The target is the eukaryotic Sm-like protein LSM5, a subunit of ring-shaped complexes that act in RNA processing. The binder is a nanobody of 119 residues.

Target sequence: MANNPSQLLPSELIDRCIGSKIWVIMKGDKELVGILKGFDVYVNMVLEDVTEYEITAEGRRVTKLDQILLNGNNIAILVPGGSPEDGE

Starting nanobody: QVQLVESGGGLVQAGGSLRLSCGASGTDFIVLRMGWYRQASGKQRELVASINIVGYELYADSVKGRFTISRDNAKNTVYLQMNSLKPEDTAVYYCKARVIRSGRSSSYWGQGTQVTVSS

The two are predicted to dock like this:
């Protein structure tokens, strides 16, 4: 039986990002860019060298974090290799 | 390319209402956030309201309770309902859309629409 070569499982896409920068768009007004070190079946993720962006009434807030565990429940979109609009 | 088309500005008496709309057109993009900024003469452009892809709304303190942002996802269109307008709301209102295309984000601005609130 020939396999369909266009099939891509979500976990395969995320696996390709391990060791590389990933852009995480959260359900609220936060976004993260960091190096993906690993993830589990719930897409909880370990990120390193993280830049956090938050839109507030007073402007964009940028915070640097060394290493975090990100809960998968808060993720709306994952963008391999992408980044937020550069305003800094 | 993404183009933003704004409408709904004009002259209104204090206490009145206006509804702004802004549509994003083009191909091969996803709109992450749309919103409105305003710039009064001699002042810096400031955020008025924005709404993101999941419907999270953000408002400047000066407009909370008076302005309501909404989004029509099917049309990539955002609306700003402005009620109880004050002379201090007089400004050029700019639509902004932040989009993702080919794994990169970028922002586009409309040309602006004048809102003038007379006493």
């Amino acid at each position: 039986m020939a396999n369909n070569p266009s099939q891509l499982l979500p976990s395969e896409l995320i696996d390709r990002c391990i060791g590389s920068k990933i852009w995480v768009i959260m359900k609220g007004d936060k976004e993260l860019v960091g190096i993906l070190k690993g993830f589990d079946v719930y897409v909880n993720m370990v990120l390193e060298d993280v830049t956090e962006y938050e839109i507030t009434a007073e402007g964009r807030r940028v915070t640097k974090l060394d290493q975090i565990l990100l809960n998968g429940n808060n993720i709306a979109i994952l963008v391999p290799g992408g980044s937020p609009e550069d305003g800094e | 390319q993404v183009q933003l088309v704004e409408s709904g500005g004009g002259l209104v008496q204090a206490g009145g209402s206006l509804r702004l709309s802004c549509g994003a057109s083009g191909t091969d993009f996803i709109v992450l956030r749309m919103g409105w900024y305003r710039q009064a003469s001699g002042k810096q452009r400031e955020l008025v309201a924005s709404i993101n892809i999941v419907g999270y709304e953000l408002y400047a303190d000066s407009v909370k309770g008076r302005f309501t942002i909404s989004r029509d996802n099917a049309k990539n269109t955002v609306y700003l309902q402005m009620n109880s307008l004050k002379p201090e709301d007089t400004a050029v209102y700019y639509c902004k859309a932040r989009v993702i295309r080919s794994g990169r984000s970028s922002s586009y601005w409309g040309q602006g629409t004048q809102v003038t609130v007379s006493s």

The site spans the target's strand residues W23, I25, E31, I55, T56, A76, I77, V79 and P80, and its loop residues K27 to D29, A57 and G82 to E85. Numbering runs sequentially along each chain, with no antibody scheme. All structures and binding effects here are predicted by computation, and none is measured. Every change is to the nanobody, whose starting sequence is the first working design and has no reliably modelled placement on the target.

Round 1 tries L32I/R98Y, in CDR1 and CDR3, and predicted affinity falls. One aliphatic side chain replaces another, and an aromatic ring replaces a positive charge. Neither design docks convincingly, so the comparison is uncertain and contacts cannot explain it.

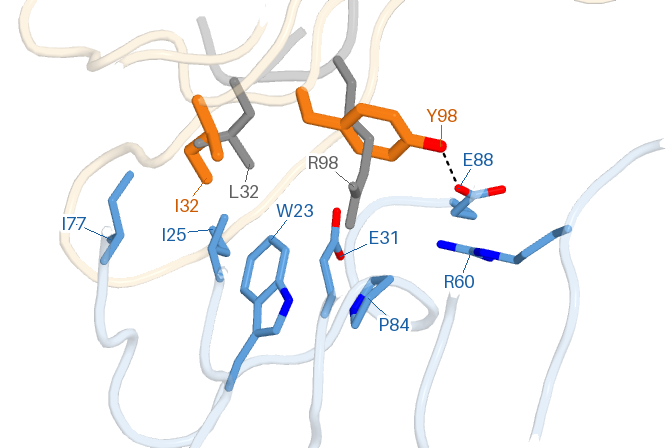
L32I/R98Y near target W23, I25, E31 and P84, with old side chains in gray, new ones in orange and target residues in blue. Only one of the repeated predictions is pictured each time, with dashes for its possible hydrogen bonds; only those that persist from model to model count as bonds in the text.

In round 2, R98T is expected to reduce affinity. A long cationic side chain becomes short and polar, but the nanobody's position remains too uncertain to say what is lost.

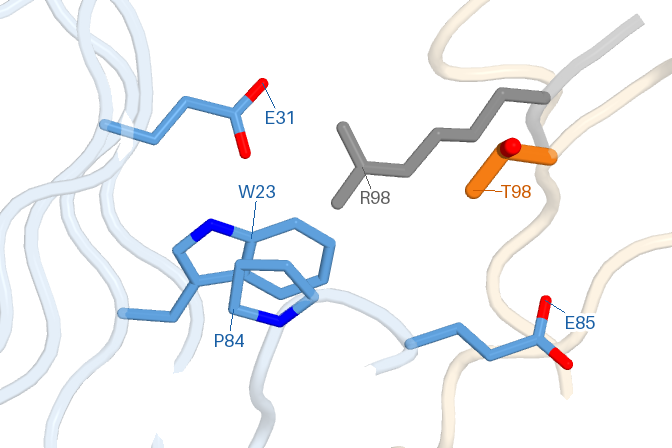
R98T with target W23, E31, P84 and E85.

With L32F/G103S/S105R in round 3, computed binding goes down. All three changes add bulk, one in CDR1 and two in CDR3. There is still no dependable pose in which to separate their effects.

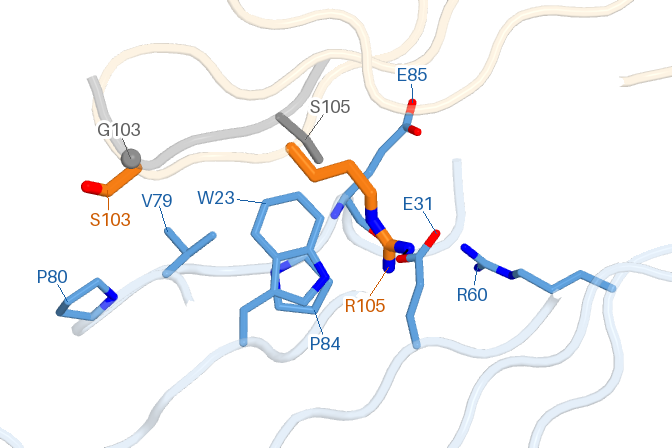
G103S/S105R with target W23, E31, V79, P80 and P84.

Round 4 brings Y56H/R98S, and predicted affinity drops. CDR2 gets a smaller ring and CDR3 loses a charge, with the binding mode still unresolved.

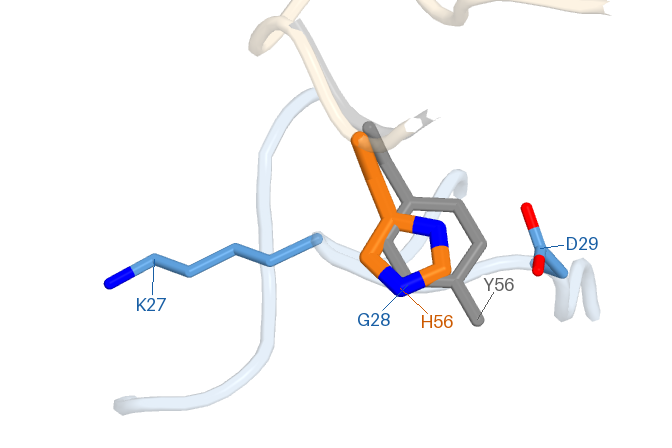
Y56H with target K27, G28 and D29.

L32V/Y56D/S105R, in round 5, is expected to reduce affinity. It shortens a CDR1 side chain, puts an acid in CDR2 and adds a base to CDR3. No trustworthy contacts emerge to account for the result.

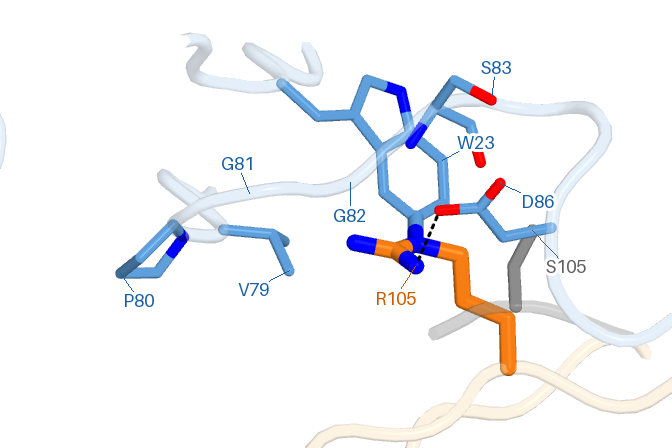
S105R with target W23, V79, P80, S83 and D86.

Round 6 tests N52T/Y56G/G103S, and computed binding goes down. Removing the CDR2 tyrosine ring, together with two smaller changes, again leaves the placement in doubt. The starting sequence remains the working design.

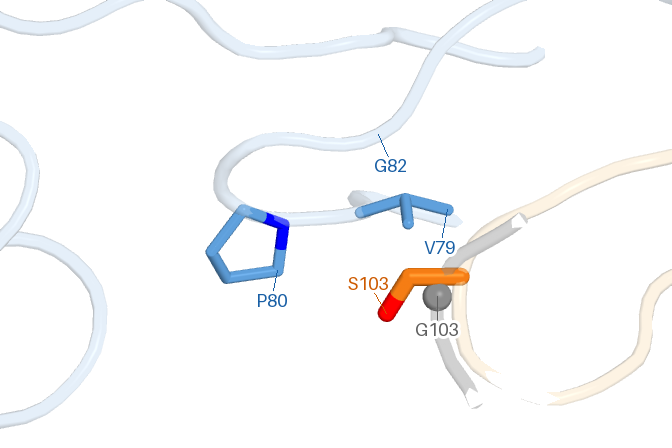
G103S with target V79, P80 and G82.

In round 7, Y56K/G103S raises predicted affinity, and a definite pose appears. The nanobody's K56 lies against target G28 and forms a salt bridge with D29, while its S103 only grazes target W23, V79, P80, G82 and S83. The changes are not tested separately, but G103S has already appeared twice without settling the pose, which suggests that the charge pair anchors CDR2. Both changes enter the working design.

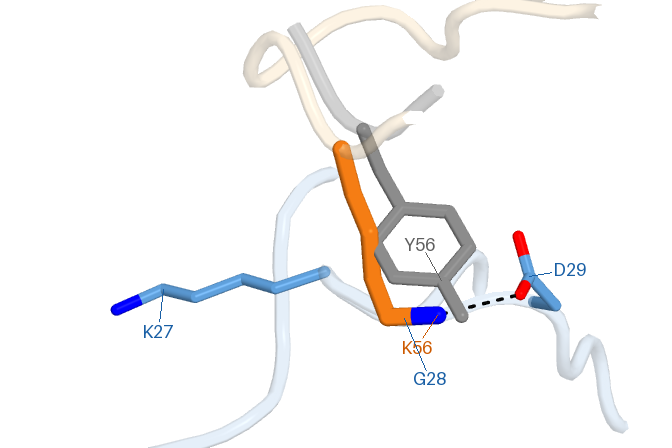
Y56K with target K27, G28 and D29.

Round 8 makes the single change N52E, and predicted affinity falls sharply. In CDR2, N52 hydrogen-bonds to the backbone of target K27 and G28, whereas the glutamate variant cannot be placed reliably. Glutamate is longer, lacks the amide's hydrogen-bond donor and would bring negative charge near target D29. Any of these could disturb the fit, and N52 stays.

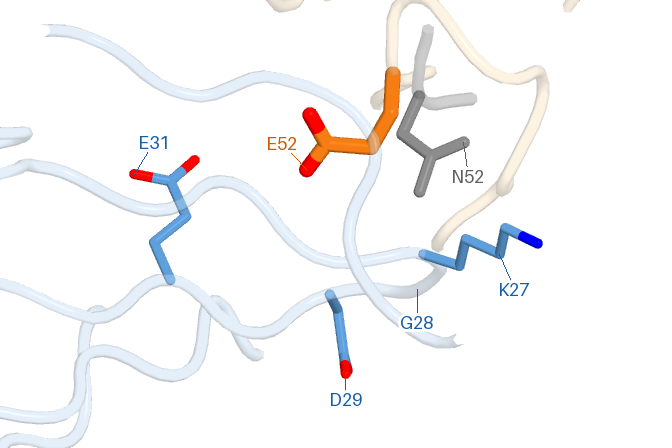
N52E with target K27, G28, D29 and E31.

S105R alone, in round 9, is expected to reduce affinity. The nanobody's S105 rests against target W23 and hydrogen-bonds to the backbone of E85. With arginine the pose becomes uncertain, perhaps because there is too little room here for a long side chain, even with acidic target residues nearby.

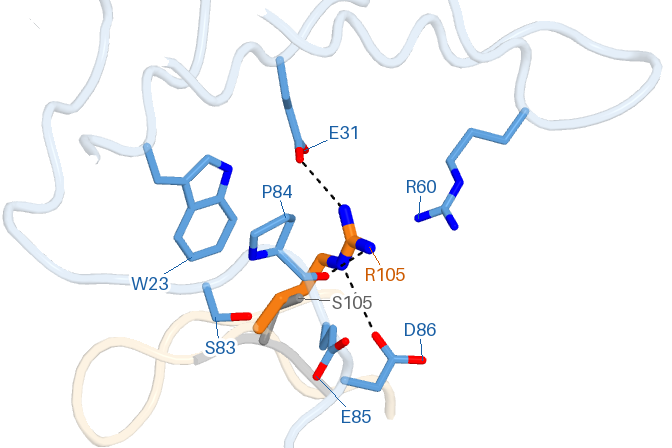
S105R with target W23, E31, P84, E85 and D86.

Computed binding goes up in round 10 with S103R/S106Y, both in CDR3. Where serine made only glancing contact, R103 lies along target V79, hydrogen-bonds to the backbone of P80 and pairs its own backbone with that of S83. Position 106 goes from brushing target E85 to laying a ring against G87 and E88. Elsewhere, the nanobody's K56 adds packing against D29, and its S105 loses the bond to E85. Both larger side chains reach more of the target, so either may contribute, and both are carried forward.

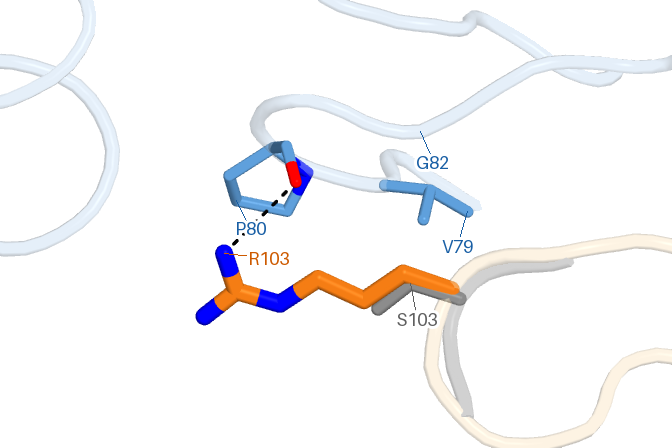
S103R with target V79, P80 and G82.

Round 11 combines L32I/S102E/S105G, and predicted affinity rises. I32 covers target W23 and I25 just as leucine did, and position 102 has no persistent contact before or after. By this stage the nanobody's S105 contacts target W23 and P84 and hydrogen-bonds with P84, D86 and G87. Glycine gives these up for a backbone-to-backbone hydrogen bond with S83. The nanobody's K56 gains packing against G28, while its Y106 leaves E88. Glycine may let CDR3 settle more comfortably, though its effect is not isolated. All three changes join the working design.

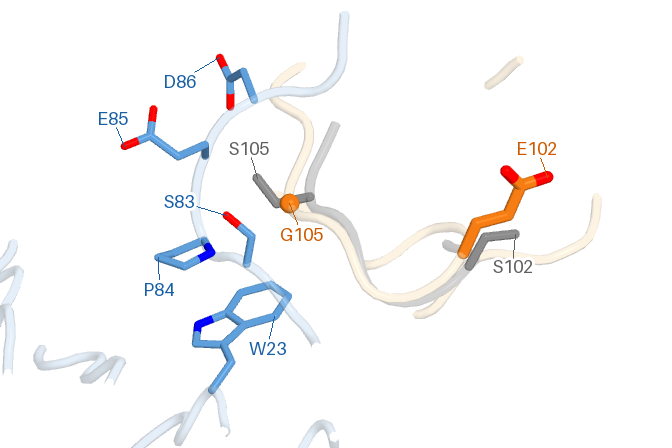
S102E/S105G with target W23, S83, P84, E85 and D86.

For V54S/L58I/R103K in round 12, computed binding goes down. In CDR2, S54 keeps valine's contact with target K27 and adds a hydrogen bond to its backbone. Position 58 shifts from target I55 and T56 to D29, I55 and A57, while K103 keeps arginine's contacts. The nanobody's N52 gains a hydrogen bond to D29, but its K56 slips off G28. The added hydrogen bonds bring no net benefit, and the contacts do not single out a cause.

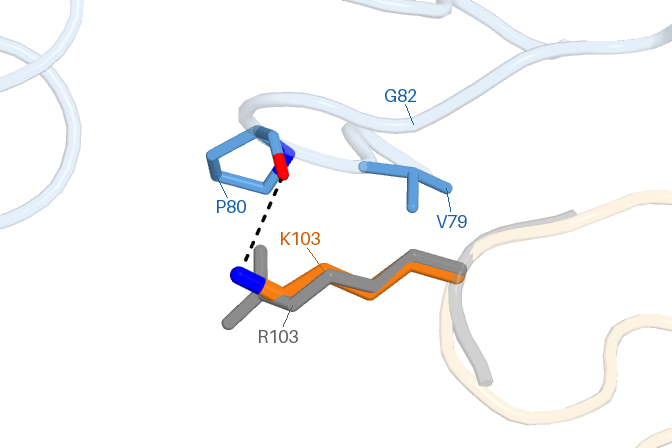
R103K with target V79, P80 and G82.

In round 13, R103K/G105E is expected to reduce affinity. K103 still touches target V79 but loses the hydrogen bonds to P80 and S83. E105 trades glycine's bond to S83 for contact with target W23 and P84, bringing its negative charge close to E31. The nanobody's K56 again leaves G28. Because lysine kept its bonds in round 12, the glutamate may be displacing the loop through bulk or repulsion.

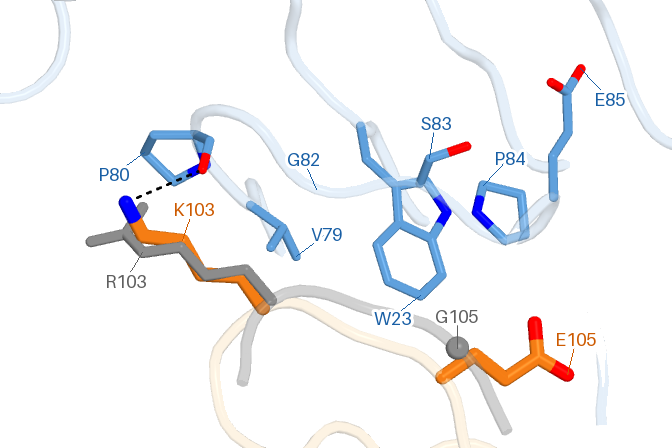
R103K/G105E with target W23, V79, P80, S83 and P84.

Round 14 tries K56W, and predicted affinity falls. Tryptophan still lies against target G28 and hydrogen-bonds to D29, but the salt bridge is gone. The nanobody's I32 also loses target W23, and its I53 loses I77. A neutral hydrogen bond appears to be a poor substitute for the charge pair, and the bulky ring may shift neighbouring loops.

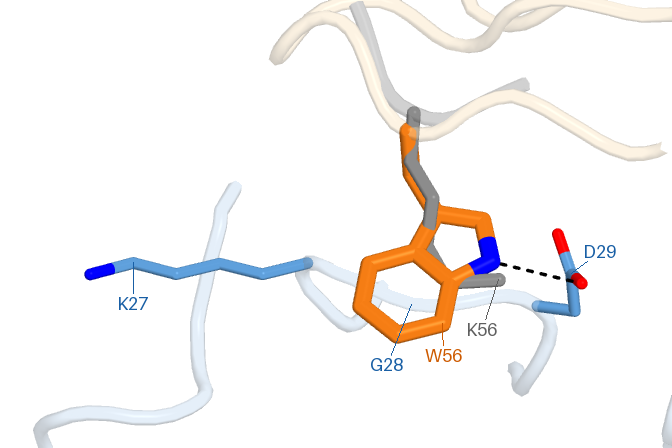
K56W with target K27, G28 and D29.

With K56I/R103Y in round 15, computed binding goes down steeply. I56 only skims target K27, G28 and D29 and cannot form a salt bridge. Y103 keeps the contact with target V79 but lacks the bonds to P80 and S83. Polar anchors vanish from CDR2 and CDR3 together, which probably explains the size of the drop.

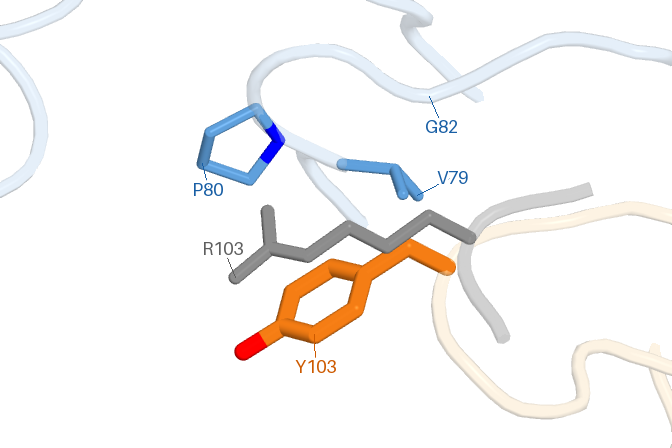
R103Y with target V79, P80 and G82.

R98Y, in round 16, is expected to enhance affinity. The nanobody's R98 forms salt bridges with target E31 and D86 and a hydrogen bond to the backbone of P84. Tyrosine instead sits against E85 and hydrogen-bonds to its backbone, and the nanobody's S107 now bonds to E85 through both backbone and side chain. This arrangement around E85 seems to outweigh the lost salt bridges, and Y98 enters the working design. Both L32I and R98Y were in the unfavorable round 1 variant, so their value appears to depend on the rest of the interface.

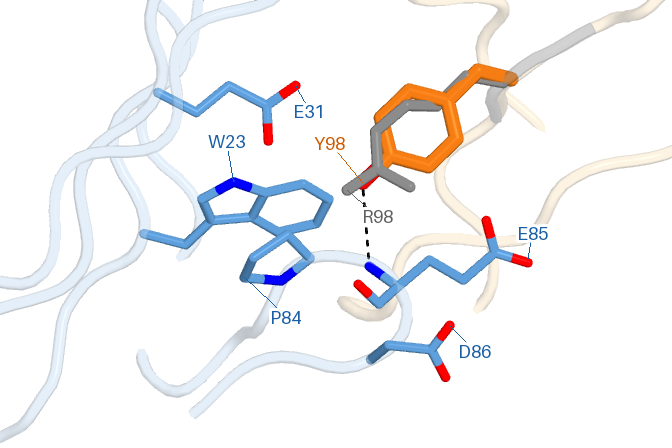
R98Y with target W23, E31, P84, E85 and D86.

Round 17 applies V54L/Y98N/R103W, and predicted affinity falls sharply. Beforehand, the nanobody's V54 touches target K27, its Y98 holds E85, and its R103 engages V79, P80 and S83. The variant has no dependable pose, so the loss cannot be traced to any one change.

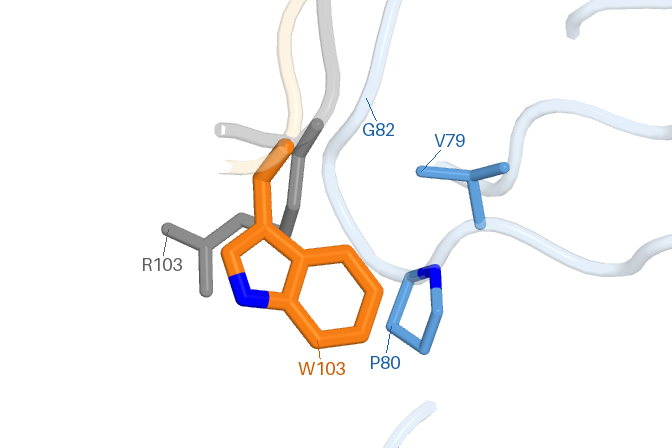
R103W with target V79, P80 and G82, the variant overlaid on the earlier design's pose.

In round 18, S107N is expected to reduce affinity greatly. Serine's hydrogen bonds to target E85 disappear, and asparagine makes only faint contact with G87 and E88. The nanobody's Y98 also loses both its packing and its hydrogen bond to E85. The larger amide probably does not fit where the hydroxyl did, and the two positions seem to hold E85 cooperatively.

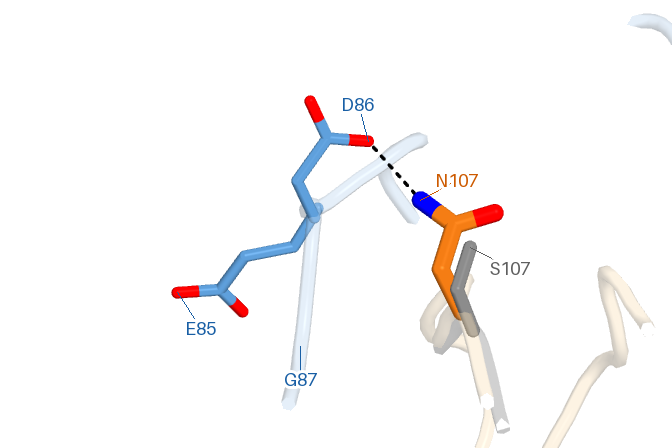
S107N with target E85, D86 and G87.

The best design overall is the working design from round 16, carrying L32I/Y56K/R98Y/S102E/G103R/S105G/S106Y. Its predicted affinity is far above that of the start, and its interface is modelled with confidence.

Final nanobody: QVQLVESGGGLVQAGGSLRLSCGASGTDFIVIRMGWYRQASGKQRELVASINIVGKELYADSVKGRFTISRDNAKNTVYLQMNSLKPEDTAVYYCKAYVIRERRGYSYWGQGTQVTVSS

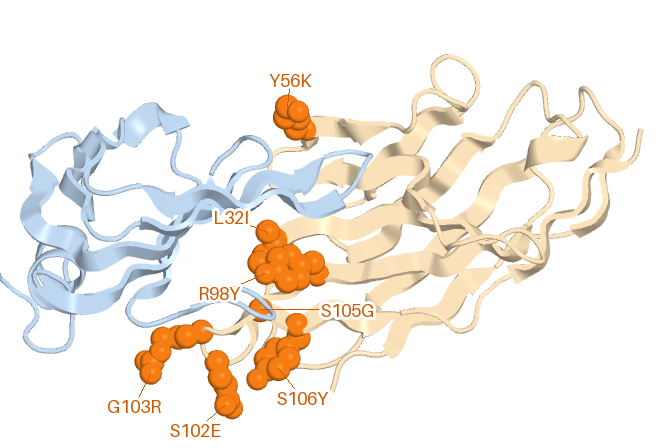
The whole final complex, with the target in pale blue, the nanobody in pale orange and side chains that differ from the start as orange spheres.

The predictions favor a binder that covers the target's hydrophobic strands and holds the loops beside them with polar contacts. Aliphatic side chains at nanobody positions 32, 53 and 100 cover target W23, I25 and I77. The nanobody's R33, L58 and framework L47 extend the interface over target I55, T56 and A57, though these are not tested individually. At the target's K27 to D29 loop, the preferred CDR2 has lysine at 56 for the salt bridge, asparagine at 52 for backbone hydrogen bonds and valine at 54 against K27.

Along the target's V79 to E85 stretch, the predictions favor arginine at nanobody position 103 to reach the P80 backbone, glycine at 105 to pair with S83, and tyrosine at 98 with a small serine at 107 to hold E85. E102 and Y106 are carried along without clear evidence of their own value. The choices to avoid are glutamate at 52, a neutral or acidic residue at 56, a long charged side chain at 105 and asparagine at 107. Lysine and aromatic rings at 103 also fare poorly, though only in combination with other changes.